The binder covers a patch of strands and adjoining loops on a cupin domain-containing protein from Erysipelothrix, a surface that mixes aromatic and aliphatic side chains with charges of both signs. The binder is a nanobody of 124 residues, and both chains are numbered sequentially, without an antibody numbering scheme.

Target: MELKDYGKEPSIFQIADLARQNDRYRTTLWTGEHVQVTLMSIPSGGGDVGLEIHDNEDQILFIVEGTGYVEMGYEKDNLTIQQEAHEGAMVIVPVNTWHNIKNAGDTTMKLFSIYSPVKHPFNTQQETK

Starting binder: QVQLVESGGGLVQAGDSLRLACAASGITSSNYDMGWFRQAPGKEREYIARIFGNSDFTYYADSVKGRYTISRDNAKNTAYLQMNSLKPEDTANYYCAAWVISDDEDEPGYYAYWGQGTQVTVSS

The predicted pose of the binder on its target:
């Protein structure tokens, strides 16, 4: 299946297969009026999703392949939630929560993410972080 | 200024053990990772071990798993790499790394800092 933004069309995805197929750091798969689905590919050797805080969005991340180390908290320099996360883990990031997922394995980590509301521009295709 | 200083390298025989240390200074964050890379002559740098944050969670490359152990002493801002059952293939320059959370709100993320390296040579 071609990896592009199918936003606003009613869609059915084999989402795990598409996440594994994606080789970009970030690819928007479906950008609607209220939610956005993205695919992410995070290299081993120190790669990460990126330490961030969202002031307007909740975010759900799902690890499709690989192993992550999750850090979350309300203070940038005191991330009190720290936990390994394996294939099948769901990471829920409420608004105003500092968060990151570091690749803790030796293979590329494959994820998909859901934002509400929309975070990234329609049809974002970001090759590297 | 963040500085990382490795020590404990040297010449040993196959089957021996060594313990590397990496002393960090100038880190103001209480939450940072430490890790080790190595580079053999003519090869790319290999990511071999990491200890994450304030936890006991660790990563090891398959090439060293079961033989190497990373640990840290938070009071001394020092990471250790215990290397057992050394092989000639482990001969490399060993680099310490630290991933320190940025205090810049416009560029959130981690800054990676590197030591100068310490040579480990394993003779057959």
């Amino acid at each position: 299946m071609e990896l592009k933004d199918y936003g606003k069309e009613p869609s059915i995805f084999q989402i795990a297969d598409l996440a594994r197929q994606n080789d970009r750091y970030r690819t928007t798969l479906w950008t609607g009026e209220h939610v956005q689905v993205t695919l992410m590919s995070i290299p081993s050797g120190g790669g990460d999703v990126g330490l961030e805080i969202h002031d307007n969005e909740d975010q759900i991340l799902f690890i499709v392949e690989g192993t992550g180390y999750v850090e979350m908290g309300y203070e940038k320099d005191n991330l009190t939630i720290q936990q390994e996360a394996h294939e099948g883990a769901m990471v829920i990031v409420p608004v105003n929560t500092w968060h990151n997922i570091k690749n803790a394995g030796d293979t590329t980590m494959k994820l998909f993410s859901i934002y509400s509301p929309v975070k990234h521009p329609f049809n974002t295709q970001q090759e590297t972080k | 200024q963040v500085q990382l200083v490795e020590s404990g390298g040297g010449l040993v025989q196959a089957g021996d053990s060594l313990r590397l240390a990496c002393a960090a200074s100038g880190i103001t964050s209480s939450n940072y990772d430490m890790g080790w890379f190595r580079q053999a002559p003519g090869k790319e740098r290999e990511y071999i071990a990491r200890i994450f944050g304030n936890s006991d969670f660790t990563y090891y490359a398959d090439s060293v798993k079961g033989r190497y152990t990373i640990s840290r002493d938070n009071a001394k801002n020092t990471a250790y790499l215990q290397m057992n059952s050394l092989k000639p293939e482990d001969t490399a320059n060993y680099y310490c790394a630290a991933w320190v959370i940025s205090d810049d709100e416009d560029e959130p993320g981690y800054y990676a800092y590197w030591g100068q390296g310490t040579q480990v040579t394993v003779s057959s």

All structures and outcomes here are computed, and none has been checked by experiment. Each candidate mutates the best binder so far, called the reference, which is initially the starting sequence.

Candidate 1 is Asn31→His + Asp33→Gln, both in CDR1. Asn31 grazes target Glu71, Asp77, Leu79 and Gln82, while Asp33 forms a salt bridge with target Lys102 and lies near the like charge of target Glu71. The pair greatly weakens the predicted interaction, and no reliable pose emerges. Neutral glutamine cannot keep the salt bridge, a plausible cause, though the histidine may contribute.

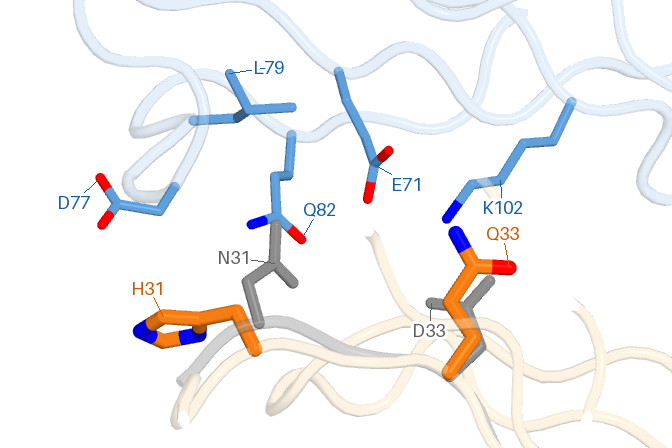
Asn31→His + Asp33→Gln, laid onto the reference pose near target Glu71, Gln82 and Lys102, with old side chains gray, new ones orange and target residues blue. These views use one predicted model apiece and draw its polar contacts as dashes; the description keeps to bonds found in a majority of the models.

Candidate 2, Asp33→Glu, changes only the salt-bridge partner of target Lys102. This variant performs far worse than the reference in the prediction, and its placement is uncertain. The charge is preserved, so geometry probably matters: an extra methylene could carry the carboxylate past the lysine or toward target Glu71.

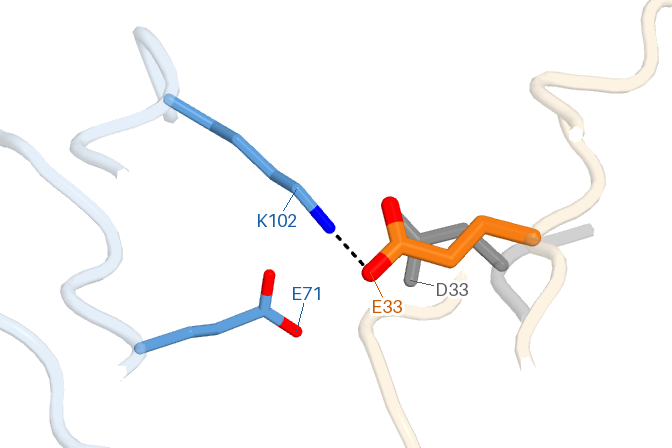
Asp33→Glu beside target Glu71 and Lys102.

Candidate 3 is Pro108→Ala + Gly109→Lys in CDR3, where the proline rests on target Trp98 and the glycine brushes target Leu51. Were the binder to take on both, the expected result would be essentially unchanged binding. Ala108 still rests on the tryptophan, Lys109 still brushes the leucine, and binder Glu107 gains a backbone hydrogen bond to target Lys76. The proline ring seems dispensable in this pairing, but the reference stays.

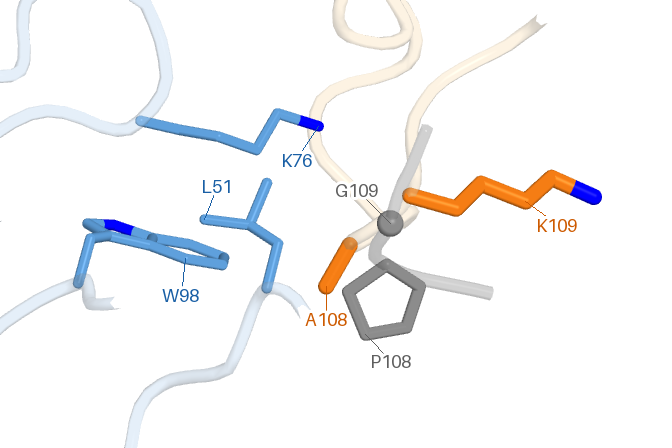
Pro108→Ala + Gly109→Lys with target Leu51, Lys76 and Trp98.

Candidate 4, Ser102→Gly, alters a CDR3 residue whose backbone hydrogen-bonds to target Lys76. The variant is predicted to bind about as well as the reference. Glycine keeps the bond, which suggests that the serine side chain adds little to this main-chain contact.

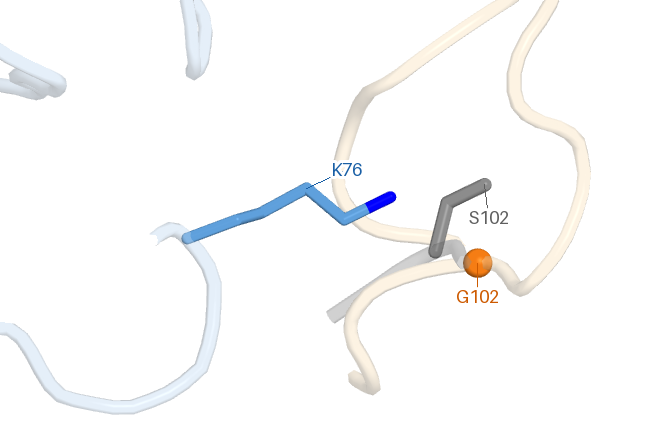
Ser102→Gly next to target Lys76.

Candidate 5 is Ser55→His + Ser102→Ile. In CDR2, Ser55 hydrogen-bonds to target Tyr69, and Ser102 makes the backbone bond to target Lys76. This one is a drop, with weaker predicted binding and no dependable pose. Histidine may fit poorly beside the tyrosine, or branched isoleucine may distort CDR3; the two effects cannot be separated.

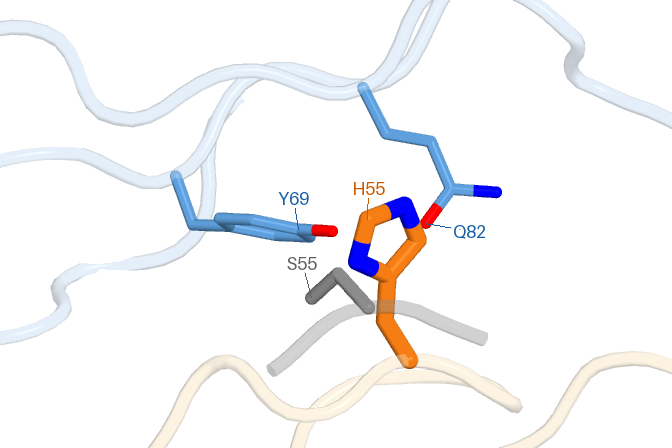
Ser55→His near target Tyr69 and Gln82.

Candidate 6 is Ser55→Gly + Tyr110→Phe. Besides the serine bonded to target Tyr69, it changes a CDR3 tyrosine that hydrogen-bonds to target Glu71 and leans on target Lys102. Together the mutations sharply weaken the modelled interaction, leaving the pose unresolved. Both remove a hydroxyl, but that does not show that either hydrogen bond is essential, and glycine could also loosen CDR2.

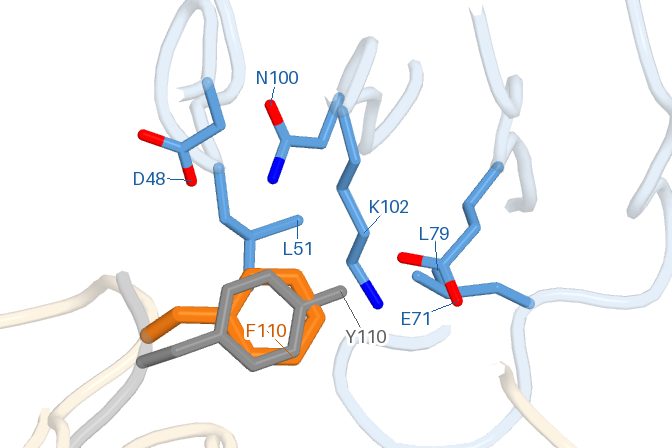
Tyr110→Phe among target Asp48, Leu51, Glu71 and Lys102.

Candidate 7, Tyr59→Glu, replaces a CDR2 ring lying against the target loop of Ala104, Gly105 and Asp106. In the model it fares much worse than the reference and finds no convincing pose. Glutamate gives up the flat packing surface and brings a negative charge toward target Asp106, and either could explain the loss.

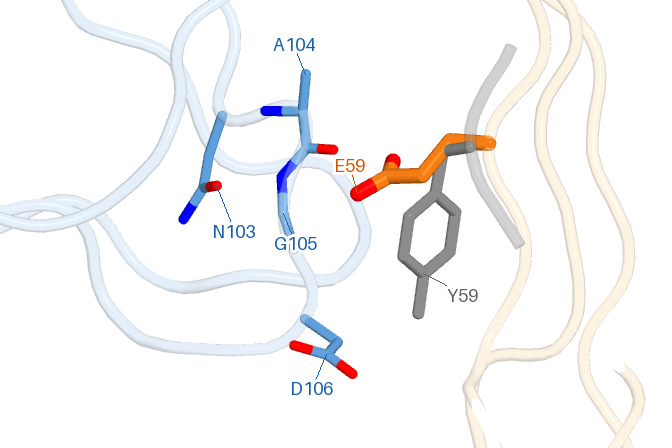
Tyr59→Glu against target Ala104, Gly105 and Asp106.

Candidate 8 is Gly53→Tyr + Gly109→Tyr. The first glycine, in CDR2, lightly touches target Gln82, and the second skims target Leu51. Adopting both would bring a large predicted loss of binding. With no trustworthy pose to inspect, crowding is only an inference: large rings now occupy positions that had no side chain.

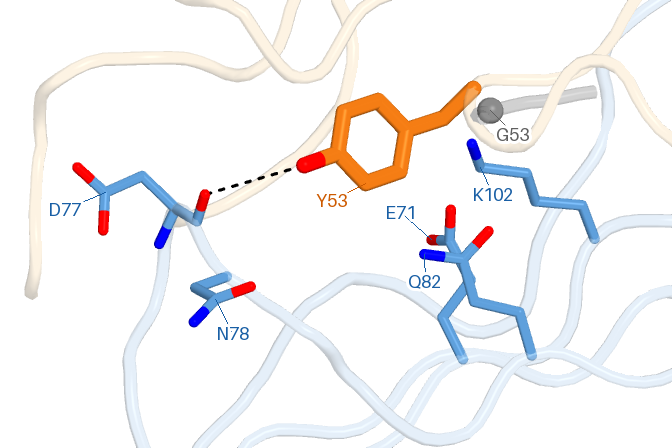
Gly53→Tyr near target Glu71, Asp77, Gln82 and Lys102.

Candidate 9 is Ser55→Thr + Phe57→Arg in CDR2. Both original residues meet target Tyr69, and Phe57 also packs against target Glu84 and Ala104. The variant is expected to bind far less avidly than the reference, and its pose is unsettled. Arginine might pair with the glutamate but is probably a poor substitute for the ring's packing. The threonine may share responsibility.

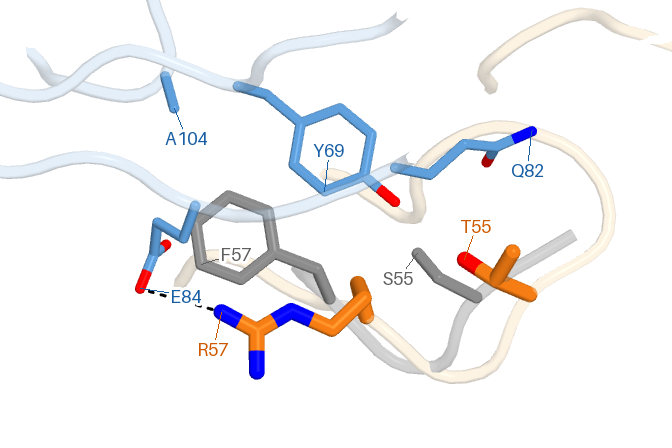
Ser55→Thr + Phe57→Arg with target Tyr69, Glu84 and Ala104.

Candidate 10 is Phe52→Gln + Ile101→Tyr. Phe52 in CDR2 sits against target Tyr69, Lys102 and Ala104, and Ile101 in CDR3 against target Leu51 and Lys76. It is a drop, predicted to bind much worse and lacking a credible pose. One packing residue turns polar while the other grows, so either patch could be disrupted.

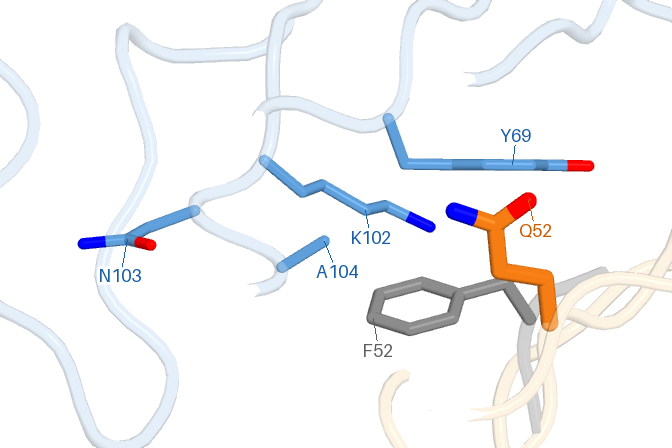
Phe52→Gln, laid onto the reference pose beside target Tyr69, Lys102 and Ala104.

Candidate 11, Tyr111→Arg, changes a CDR3 residue with no lasting target contact. The mutation leaves the predicted interaction about where it was. Arginine makes no steady contact either, so the position probably lies outside the interface.

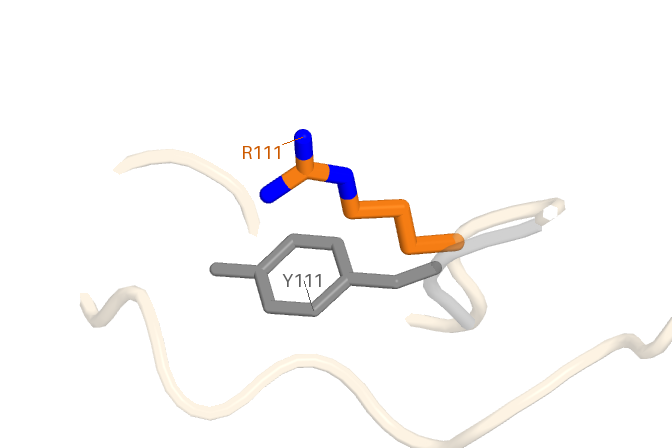
Tyr111→Arg, with no target residue close enough to draw.

Candidate 12, Glu105→Trp, concerns another CDR3 residue without a consistent partner on the target. Its computed performance is on par with the reference. Tryptophan also stays unengaged, and its large hydrophobic surface presumably earns nothing without something to pack against.

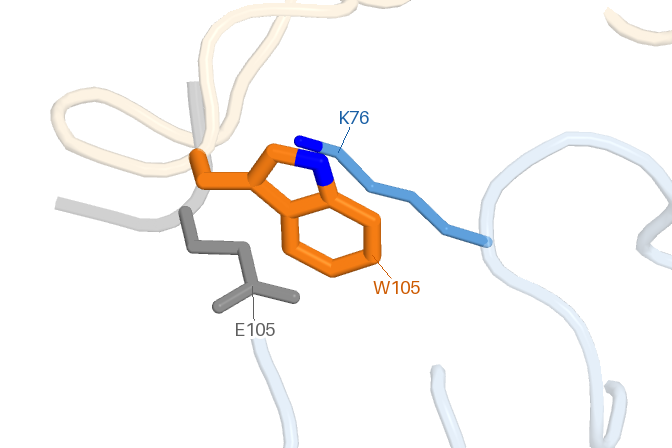
Glu105→Trp in the vicinity of target Lys76.

Candidate 13 is Gly109→Tyr alone, at the position that skims target Leu51. Taking it on would mean a predicted loss of binding, with no well-defined pose. Lysine was tolerated here alongside Ala108, so the trouble may be the rigid ring more than the loss of glycine. The decline is milder than in candidate 8, suggesting that Tyr53 added harm there.

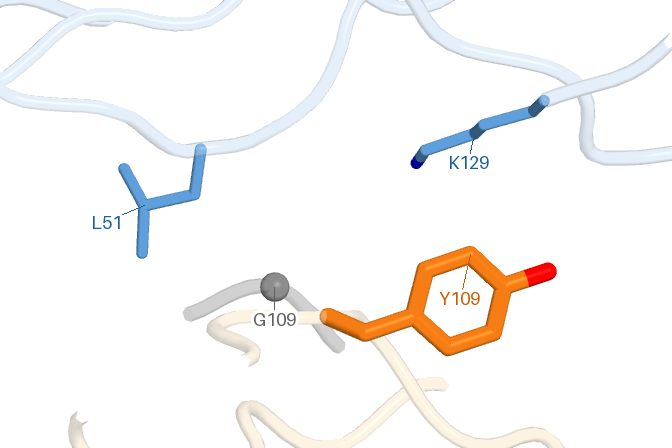
Gly109→Tyr near target Leu51 and Lys129.

Candidate 14 is Asp33→Pro + Asp103→Leu. Asp33 holds the salt bridge to target Lys102, while Asp103 in CDR3 only grazes target Lys76. The variant is predicted to bind far more weakly than the reference and cannot be placed with confidence. Proline removes the charge and constrains the backbone, which fits the other losses at position 33, although the leucine is not tested alone.

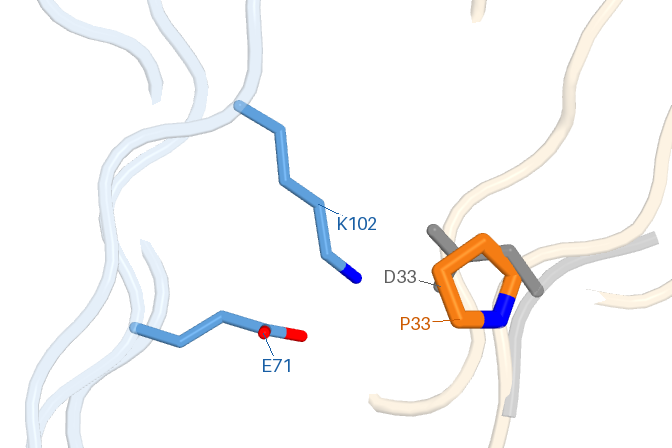
Asp33→Pro, laid onto the reference pose beside target Glu71 and Lys102.

Candidate 15, Tyr110→Leu, replaces the ring that hydrogen-bonds to target Glu71 and leans on target Lys102. It is a keeper, predicted to bind better, and becomes the reference. Leucine gives up the hydrogen bond but retains the packing on the lysine. A smaller aliphatic group may fit better along the lysine's hydrocarbon stem. The bond is evidently dispensable, so its loss alone is unlikely to explain candidate 6.

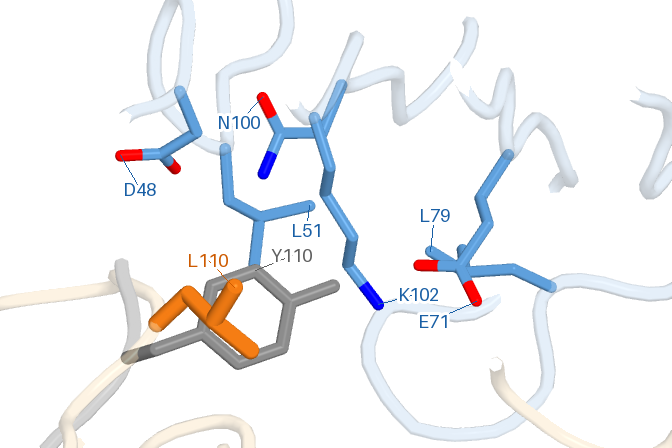
Tyr110→Leu among target Asp48, Leu51, Glu71 and Lys102.

Candidate 16 adds Glu105→Tyr to the Leu110 reference, in which the glutamate just reaches target Lys76. The mutation weakens the predicted interaction and is not kept. Tyrosine touches the lysine just as lightly, so the contacts do not explain the decline. Lost charge attraction is possible, but tryptophan cost nothing here in the earlier background.

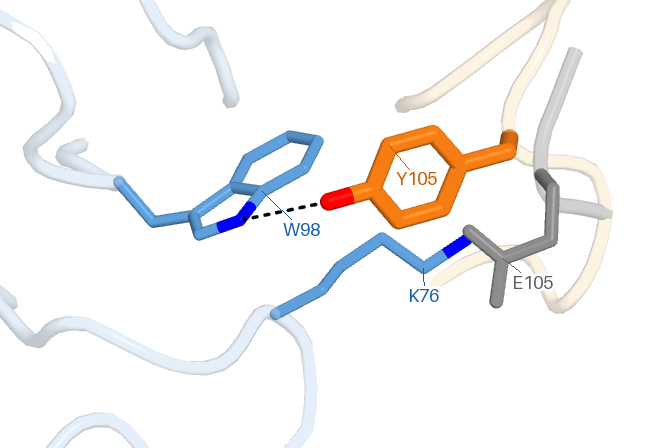
Glu105→Tyr near target Lys76 and Trp98.

Candidate 17 is Gly53→Pro + Tyr59→Phe in CDR2, also on the Leu110 reference. Gly53 grazes target Glu71 and Gln82, and Tyr59 covers target Ala104, Gly105 and Asp106. The variant outperforms the reference in the prediction, and both mutations are kept. Pro53 packs against target Tyr69, and Phe59 stays on target Gly105 and Asp106.

The surroundings shift too. Binder Asn54 gains a backbone hydrogen bond to target Tyr69 as Ser55 loses its bond to that residue. Binder Phe57 leaves target Ala104, and Asp33 is no longer close to target Glu71. Compact proline may settle the loop where tyrosine seemed too bulky, while phenylalanine preserves the ring that glutamate lacked. Neither mutation can be credited alone.

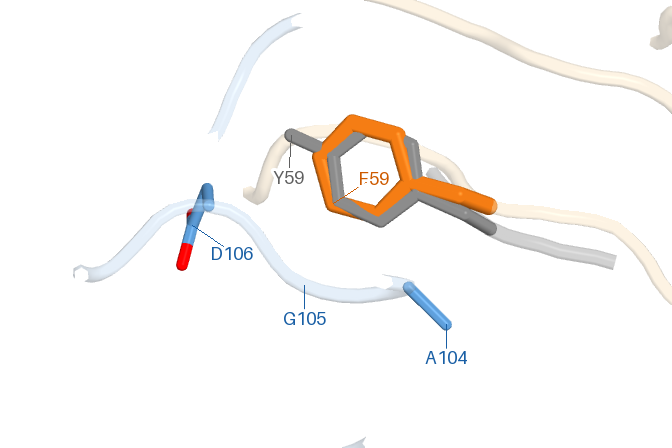
Tyr59→Phe against target Ala104, Gly105 and Asp106.

The best design overall carries Gly53→Pro + Tyr59→Phe + Tyr110→Leu. It is predicted to bind far better than the starting nanobody, with moderate confidence in the modelled interface.

Final binder: QVQLVESGGGLVQAGDSLRLACAASGITSSNYDMGWFRQAPGKEREYIARIFPNSDFTFYADSVKGRYTISRDNAKNTAYLQMNSLKPEDTANYYCAAWVISDDEDEPGLYAYWGQGTQVTVSS

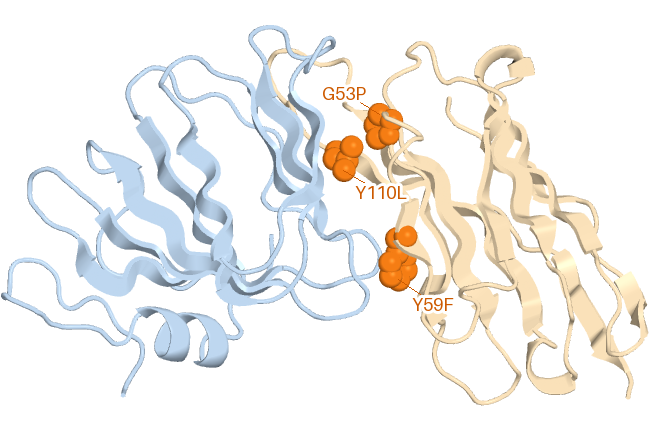
The final complex, with the target pale blue, the binder pale orange and side chains that differ from the start as orange spheres.

The predictions favor a binder that surrounds target Lys102 with a short acid, Asp33, and nonpolar packing from Phe52 and Leu110, the latter also reaching target Asp48. Around target Tyr69 they favor the rings of binder Phe52, Pro53 and Phe57, plus the backbone of Asn54, although the evidence for those side chains comes from paired mutations. Binder position 59 appears to want an uncharged aromatic ring over target Gly105 and Asp106.

In CDR3, Ile101 packs against target Leu51 and Lys76, position 102 binds that lysine through its backbone with either serine or glycine, and proline or alanine at 108 meets target Trp98. Framework Phe37 and Tyr47 cover target Gly45, with binder Trp99 on the neighbouring Gly46.

The predictions argue against lengthening or neutralizing binder Asp33, placing an acid at 59, or putting tyrosine at 109 and probably at 53. Changes to Ser55 appear only in losing pairs, so they warrant caution, and the substitutions tried at the peripheral positions 105 and 111 bring no predicted gain. Close fit seems to count for more here than added bulk or the preservation of every side-chain hydrogen bond.